User: The target is ribosome maturation factor RimP from Puniceicoccales: MEKDEYISEVLKVLDSHSAEIKGKFEDALDSLPPKAVAVEVNVFSDQDGEGFLTIRVSLDGPDLYVLNKKIEEKACLFDTVMGSDGFEPPLPMLDPFDIEFDSPDILVDTATRWLHKELSQTNLSKVNLPITILNPEGYGTVGAIKLNG
The starting design is an 84-residue minibinder: GLNPEQRERANKVIKFLEAALADPKMPESKSVKYNIKVQANKLLKTMKPSQPEIIDFLREFIKGIFGDNPVARFQKALDFLKGL

Modelled complex:
Amino acid sequence: MEKDEYISEVLKVLDSHSAEIKGKFEDALDSLPPKAVAVEVNVFSDQDGEGFLTIRVSLDGPDLYVLNKKIEEKACLFDTVMGSDGFEPPLPMLDPFDIEFDSPDILVDTATRWLHKELSQTNLSKVNLPITILNPEGYGTVGAIKLNG
Amino acid sequence: GLNPEQRERANKVIKFLEAALADPKMPESKSVKYNIKVQANKLLKTMKPSQPEIIDFLREFIKGIFGDNPVARFQKALDFLKGL
């Protein structure tokens, strides 16, 4: 699979989940504990071409363990789950012995740019905290993106 | 040693790990693993090239967070950070 085809297939999966992701994000923003000082949208790709992607909200602030426990039930915006035929929803799988591009970087960059576009469509003005898209596994070339400000 | 910014972030990771280890079921939680990965990465981003041993430890901890024996992994990270 070529890089551009891979990106196109990832975007198709994300687009088909856009309403759910945006709704979950708005629900998380409606449930911020008072001590939160920042909202983070984290992109996780712990894959060797297996089709894993997880997007989760975390909070910065005092007492990080307790703070994040308070939003735990609303933190997951998108998750691939191992099923009998691989991850569900099915992201494109790559042959680990025939990868011609840096698939973790490409996946994270694709998801980050997609999140920037889609989450900017939500009602961010109801939140007086910085909201940033992060890549906490060190993948990607786009870097952190601040959604509000 | 750690500079003040590094020390402050390391203390946040230490306190997170201590809270999670207070219940041995919590290091197995998917949410707890993702949250500590975020915090460990923030600490990693404060490191300087002159601190390769800390950088290597944090990279391996982040990469291996979903591996076997999560209680042992959390305890190893706590012991490492407390020794800095």
How does it sit?

Advisor: All structures and binding effects here are predictions, not measurements. On binder helix 1, K12, F16, A19 and A20 cover the target's L64 and Y65. From helix 2, V32, N35 and Q39 meet target Y65, N68 and L64, while Y34, K37, V38 and N41 lie across the target's F44 and P136 region. Binder S31 and Y34 hydrogen-bond to target R56 and T54. Salt bridges join binder K30 to target D79, K37 to E137, and K42 to E40 and D60.

User: Could swapping binder V to P at position 32, Y to L at 34 and F to K at 66 weaken the interaction?

Advisor: Yes, it likely weakens it greatly. P32 still touches target Y65, and the binder's K66 and D23 gain salt bridges to target D46 and K69. However, L34 loses both packing and the hydrogen bond with target T54, and proline may strain helix 2. The starting design remains the template, the best design so far, on which each candidate is built.

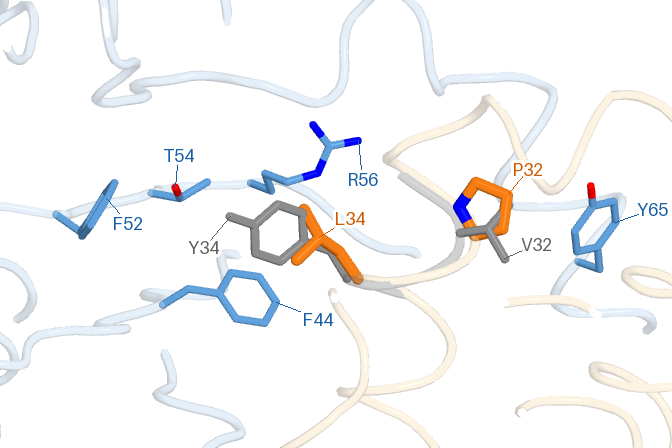
Y to L at 34 and V to P at 32 near target F44, T54, R56 and Y65, with old side chains gray, new ones orange and target residues blue. Dashes in these pictures mark polar contacts in a single prediction; the discussion ignores those that don't recur across predictions.

User: Is binding gained or reduced with V to I at position 32 and K to R at 42?

Advisor: Gained, by prediction. Both helix 2 residues keep their partners: I32 rests on target Y65, and R42 pairs with target E40 and D60. The binder's loop residue D23 also engages target Y65 and K69. Isoleucine may cover the ring better and arginine may span two acids better, though their effects cannot be separated. This becomes the template.

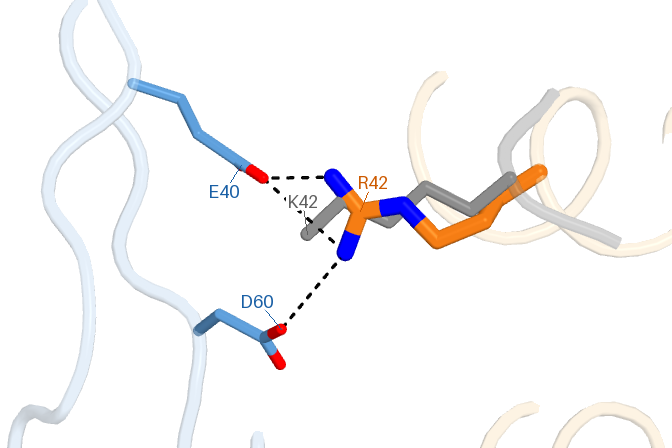
K to R at 42 beside target E40 and D60.

User: Does S to D at position 31, with I to V at 32 and R to K at 59, strengthen binding?

Advisor: No, predicted binding gets much weaker. D31 trades a hydrogen bond with target R56 for a salt bridge, but sits near the like-charged target E72. V32 only grazes target Y65, and binder D23 loses its contacts, which may explain the drop. Position 59, on helix 3, has no steady partner either way.

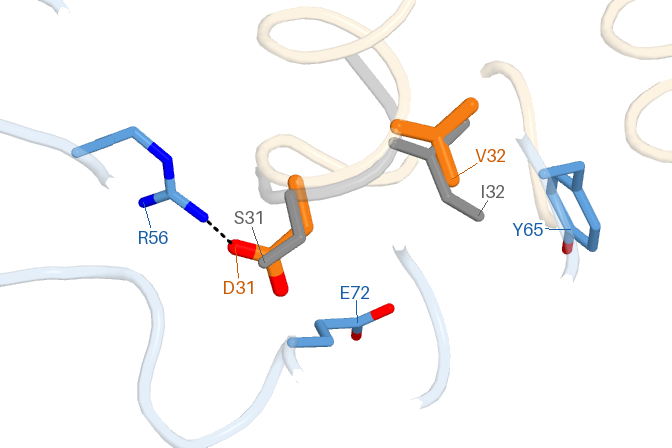
S to D at 31 and I to V at 32 with target R56, Y65 and E72.

User: How does the candidate with K to Y at position 12, D to F at 23 and S to E at 31 compare with the template?

Advisor: It should bind far more weakly, and has no reliable placement. Aromatic rings cannot reproduce the template's salt bridges from K12 to target D60 and from D23 to target K69, a plausible cost.

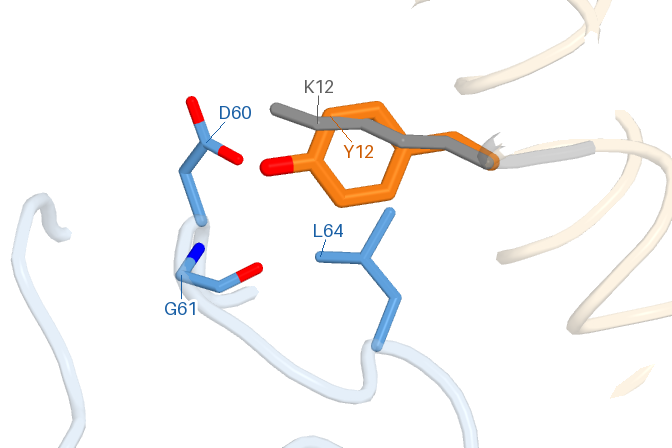
K to Y at 12, overlaid on the template's pose, near target D60 and L64.

User: Could D to L at position 23 and V to Y at 38 weaken the interaction?

Advisor: Yes, it likely weakens it sharply, leaving the pose uncertain. Leucine lacks the charge that paired with target K69, and tyrosine may be too large where valine fitted against target F44 and P136.

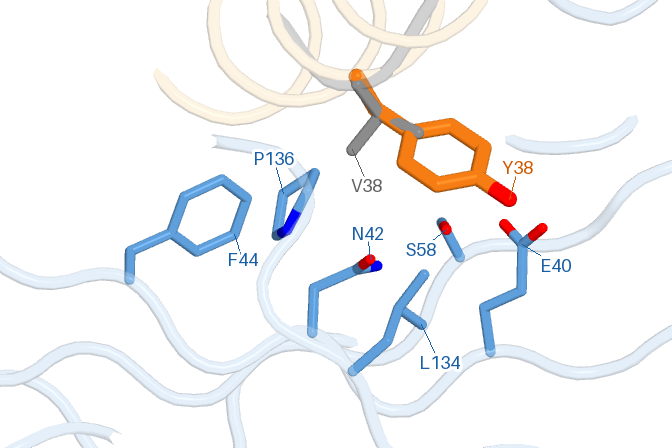
V to Y at 38, overlaid on the template's pose, near target N42, F44 and P136.

User: Is binding gained or reduced with K to W at position 30, Q to V at 39 and N to Y at 41?

Advisor: Greatly reduced, in the prediction. W30 gives up the salt bridge to target D79, the binder shifts, and its K45 loses a hydrogen bond to the target's P136 backbone. V39 still meets target L64 and Y41 extends to target G138, apparently without compensating.

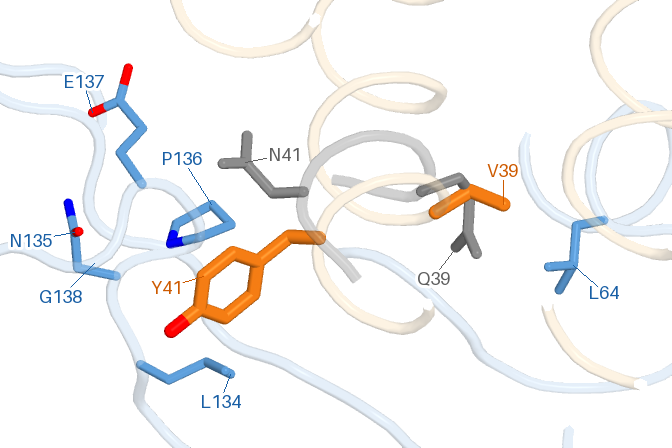
N to Y at 41 and Q to V at 39 with target L64, P136, E137 and G138.

User: Does D to S at position 23, with K to R at 30 and R to Q at 42, strengthen binding?

Advisor: No, it should get much weaker, and no dependable pose emerges. R30 stays positive, but S23 and Q42 are neutral, so losing the charge pairs with target K69, E40 and D60 is a likely reason.

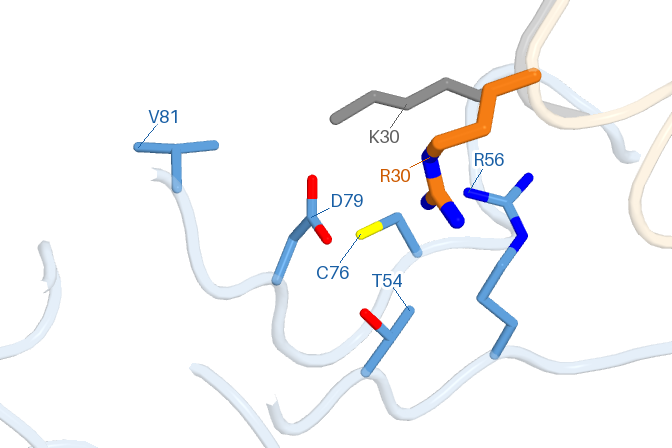
K to R at 30, overlaid on the template's pose, near target R56 and D79.

User: Describe how the candidate with A to I at position 19 and K to Y at 45 compares with the template.

Advisor: It is expected to bind far more weakly, with its placement unresolved. Isoleucine may crowd target Y65 where alanine fitted, and tyrosine may not reproduce lysine's hydrogen bond to the target's P136 backbone.

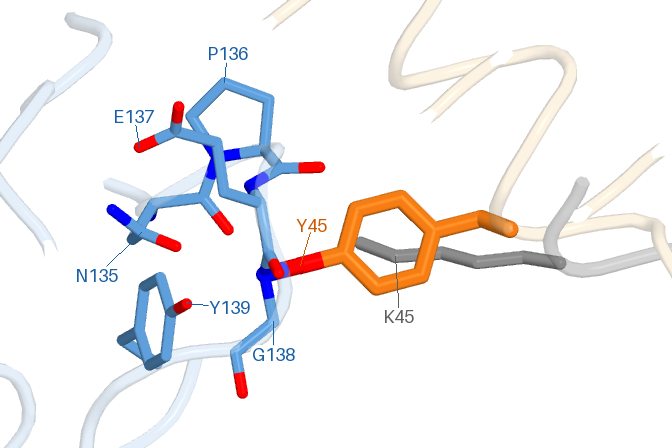
K to Y at 45 near target P136, E137 and Y139.

User: Could R to Q at position 9, S to M at 31 and Y to K at 34 weaken the interaction?

Advisor: Yes, probably by a lot, and the new contacts are uncertain. R9 only brushed target D60. Methionine, though, lacks the hydroxyl that bonded to target R56, and lysine would put a positive charge beside that arginine in place of a well-packed ring.

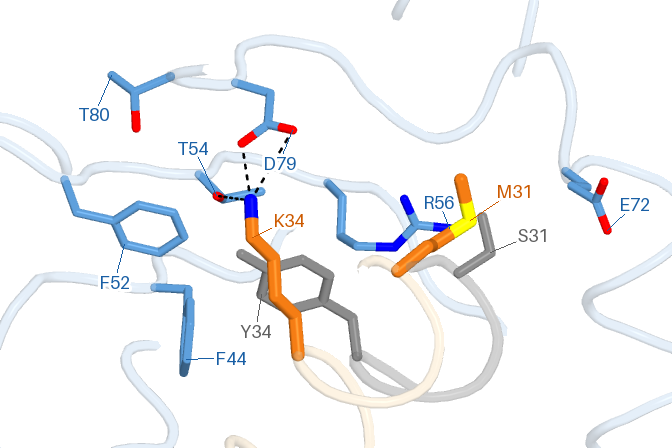
Y to K at 34 and S to M at 31 near target F44, T54, R56 and E72.

User: Is binding gained or reduced with F to Q at position 16 and Y to W at 34?

Advisor: Predicted binding is much reduced, with no clear docking. Polar glutamine probably covers target L64 and Y65 poorly compared with phenylalanine, and tryptophan lacks the hydroxyl available to target T54.

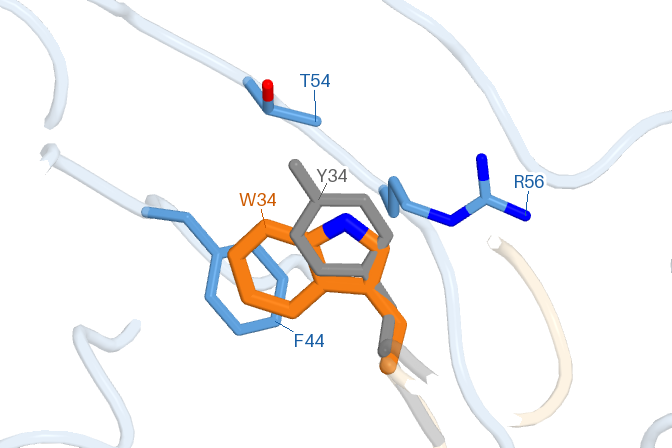
Y to W at 34, overlaid on the template's pose, with target F44, T54 and R56.

User: Does F to L at position 16, with Y to W at 34 and K to R at 37, strengthen binding?

Advisor: No, it likely gets far weaker, and the binder cannot be placed with confidence. Each swap keeps its broad chemical class, which suggests that shape matters somewhere along the old contacts with target L64, Y65, F44 and E137.

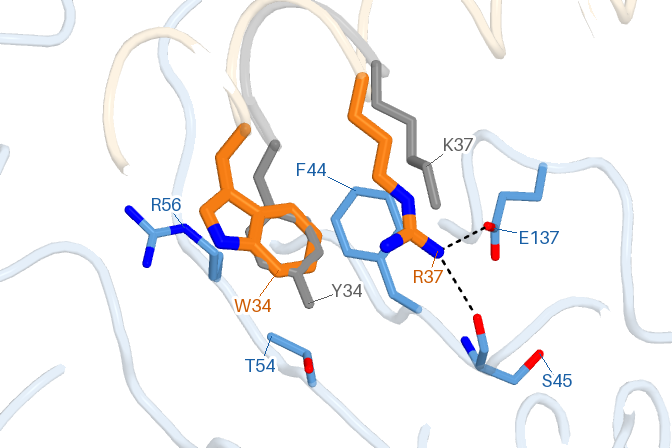
Y to W at 34 and K to R at 37 near target F44, T54, R56 and E137.

User: How does Y to W at position 34 with N to V at 41 compare with the template?

Advisor: It should bind much more weakly. W34 keeps tyrosine's neighbors and adds target F52, but loses the hydrogen bond to target T54. V41 keeps target E137 and lets go of P136. Either loss could outweigh the larger ring's reach.

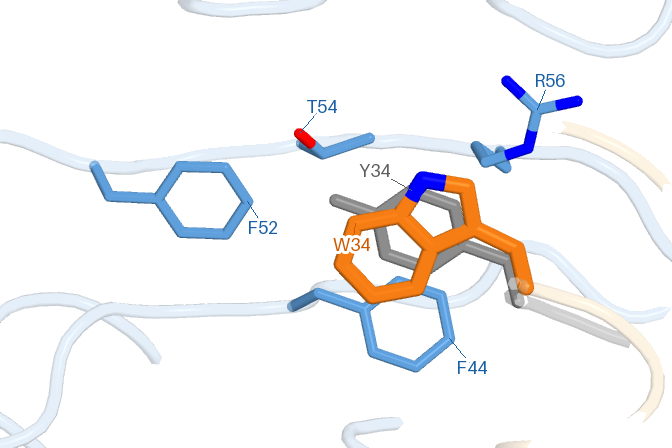
Y to W at 34 among target F44, F52, T54 and R56.

User: Could N to D at position 35 and N to H at 41 weaken the interaction?

Advisor: Yes, it likely weakens it. D35 still lies against target N68. H41 keeps its packing and gains a hydrogen bond to the target's P136 backbone, while binder K45 loses its own. That exchange does not clearly explain the decline.

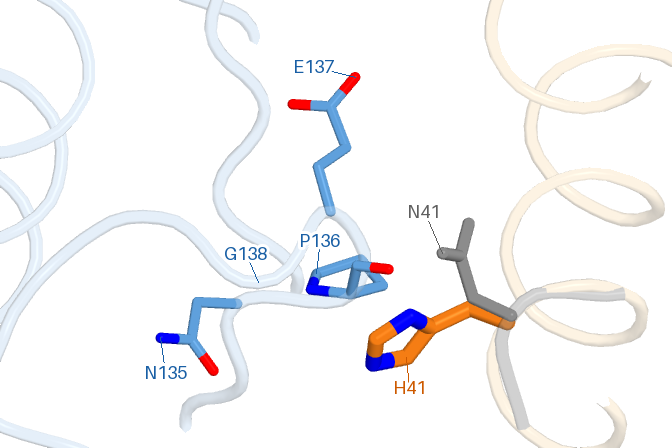
N to H at 41 beside target P136 and E137.

User: Is binding gained or reduced with F to L at position 16, A to I at 19 and D to N at 23?

Advisor: Heavily reduced, by prediction, with no trustworthy pose. All three original residues touch target Y65, so the swaps may spoil the fit around its ring. Asparagine also cannot form the salt bridge to target K69.

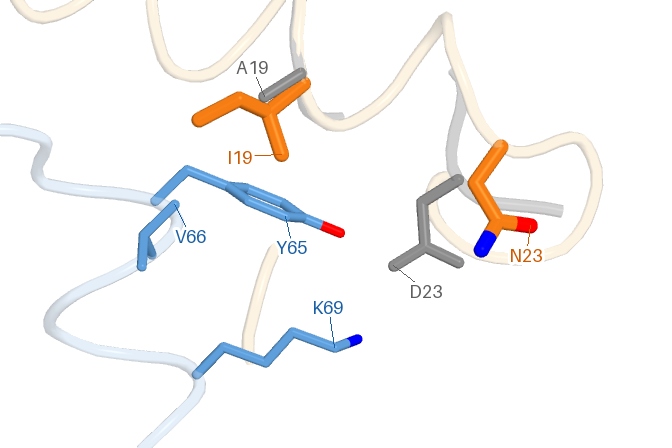
D to N at 23 and A to I at 19, overlaid on the template's pose, near target Y65 and K69.

User: Does K to R at position 12 with F to P at 16 strengthen binding?

Advisor: No, modelled binding gets much weaker. R12 keeps lysine's contacts with target D60 and L64, but P16 scarcely reaches target L64 and Y65 and may distort helix 1. The binder shifts, its R42 losing target D60 and its K45 losing target P136.

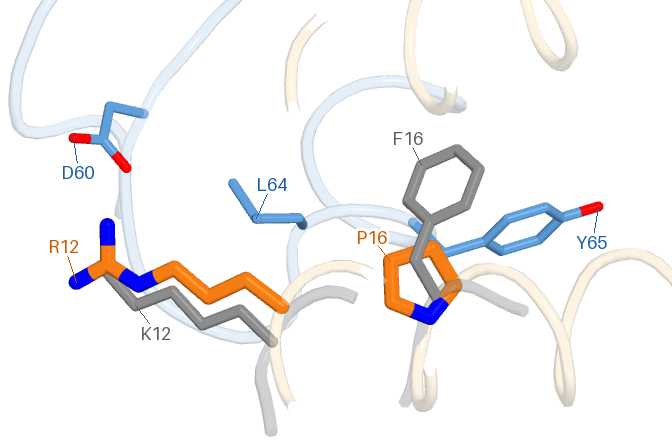
K to R at 12 and F to P at 16 with target D60, L64 and Y65.

User: Describe how the candidate with F to E at position 16, A to V at 19 and R to L at 42 compares with the template.

Advisor: It is predicted to bind far more weakly and finds no settled position. The chemistry looks mismatched: glutamate brings charge to the target's hydrophobic L64 and Y65 patch, while leucine cannot pair with target E40 and D60. Valine also adds bulk beside target Y65.

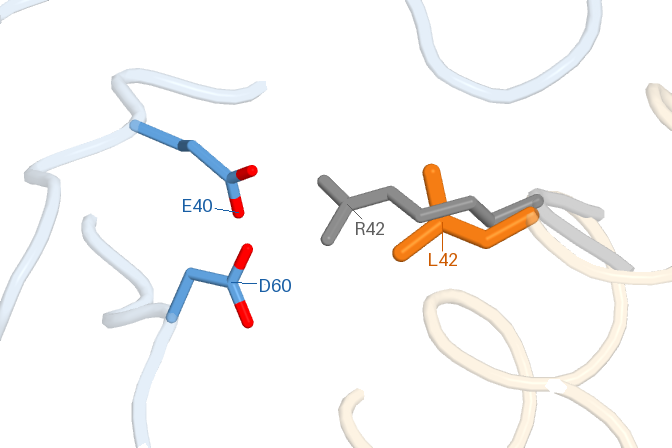
R to L at 42, overlaid on the template's pose, near target E40 and D60.

User: Could S to D at position 31, I to L at 36 and K to P at 48 weaken the interaction?

Advisor: Unlikely; it should strengthen it. D31 replaces the hydrogen bond to target R56 with a salt bridge, despite nearby target E72. L36 in helix 2 and P48 in a loop make no steady target contact, like their predecessors, but may affect the fold. The gain comes even though binder R42 loses target D60 and binder K45 loses target P136. D31 also appeared in a much poorer candidate alongside V32 and K59, so any benefit seems to depend on context. All three swaps enter the template.

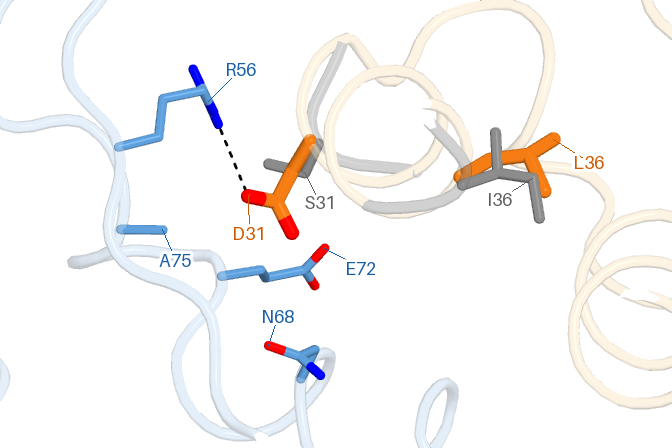
S to D at 31 and I to L at 36 with target R56, N68, E72 and A75.

User: Is binding gained or reduced with K to W at position 30, V to N at 38 and R to H at 42?

Advisor: Likely much reduced, and the pose is undetermined. The salt bridges to target D79 and E40 are probably lost, and asparagine puts a polar group where valine met target F44 and P136.

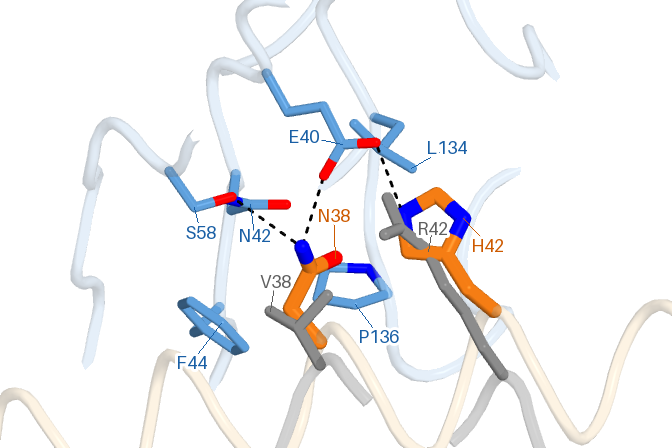
V to N at 38 and R to H at 42 near target E40, F44 and P136.

User: Does F to T at position 16 with N to F at 41 strengthen binding?

Advisor: No, it should get far weaker. F41 reaches beyond target P136 to E137 and G138, and binder R9 and K12 gain salt bridges to target D60. Yet T16 loses target L64 and binder A20 loses target Y65, suggesting that the additions cannot replace helix 1's hydrophobic packing.

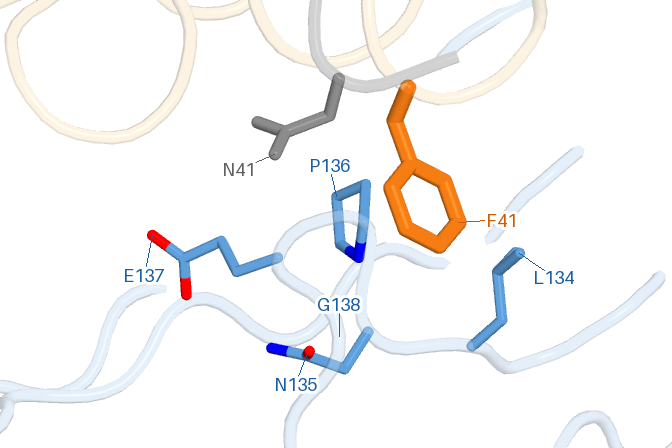
N to F at 41 beside target P136, E137 and G138.

User: Which design is best overall?

Advisor: The predictions favor the one carrying V to I at 32 and K to R at 42, followed by S to D at 31, I to L at 36 and K to P at 48: GLNPEQRERANKVIKFLEAALADPKMPESKDIKYNLKVQANRLLKTMPPSQPEIIDFLREFIKGIFGDNPVARFQKALDFLKGL

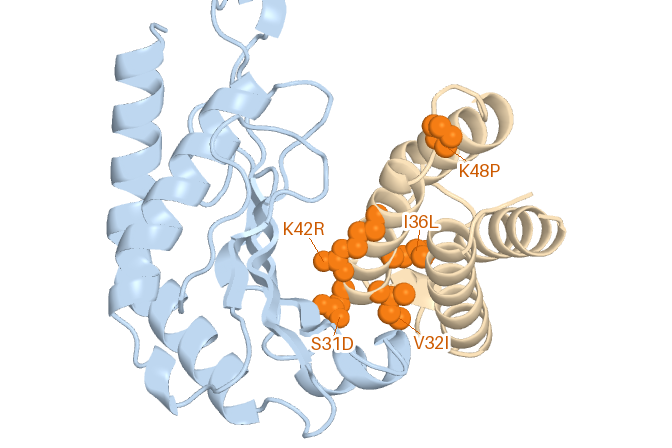
The final complex, with the target pale blue, the binder pale orange and side chains that differ from the start as orange spheres.

User: What does this target want from a binder?

Advisor: The predictions favor a close hydrophobic fit around target L64 and Y65, made by the binder's aromatic F16, small A19 and A20, and branched I32. At its edge, acidic binder D23 engages target Y65 and K69. A second patch, around target F44, T54 and P136, suits tyrosine at binder position 34, compact valine at 38 and asparagine at 41.

Matching charges surround these patches: positive binder residues at 30, 37 and 42 face target D79, E137 and E40, and aspartate at 31 can pair with target R56.

Because swaps always come in groups, single-position preferences remain inferences. The predictions argue against replacing F16 or Y34, removing the charges at 23, 30 or 42, adding bulk at 19, 38 or 41, and putting proline in the interface helices.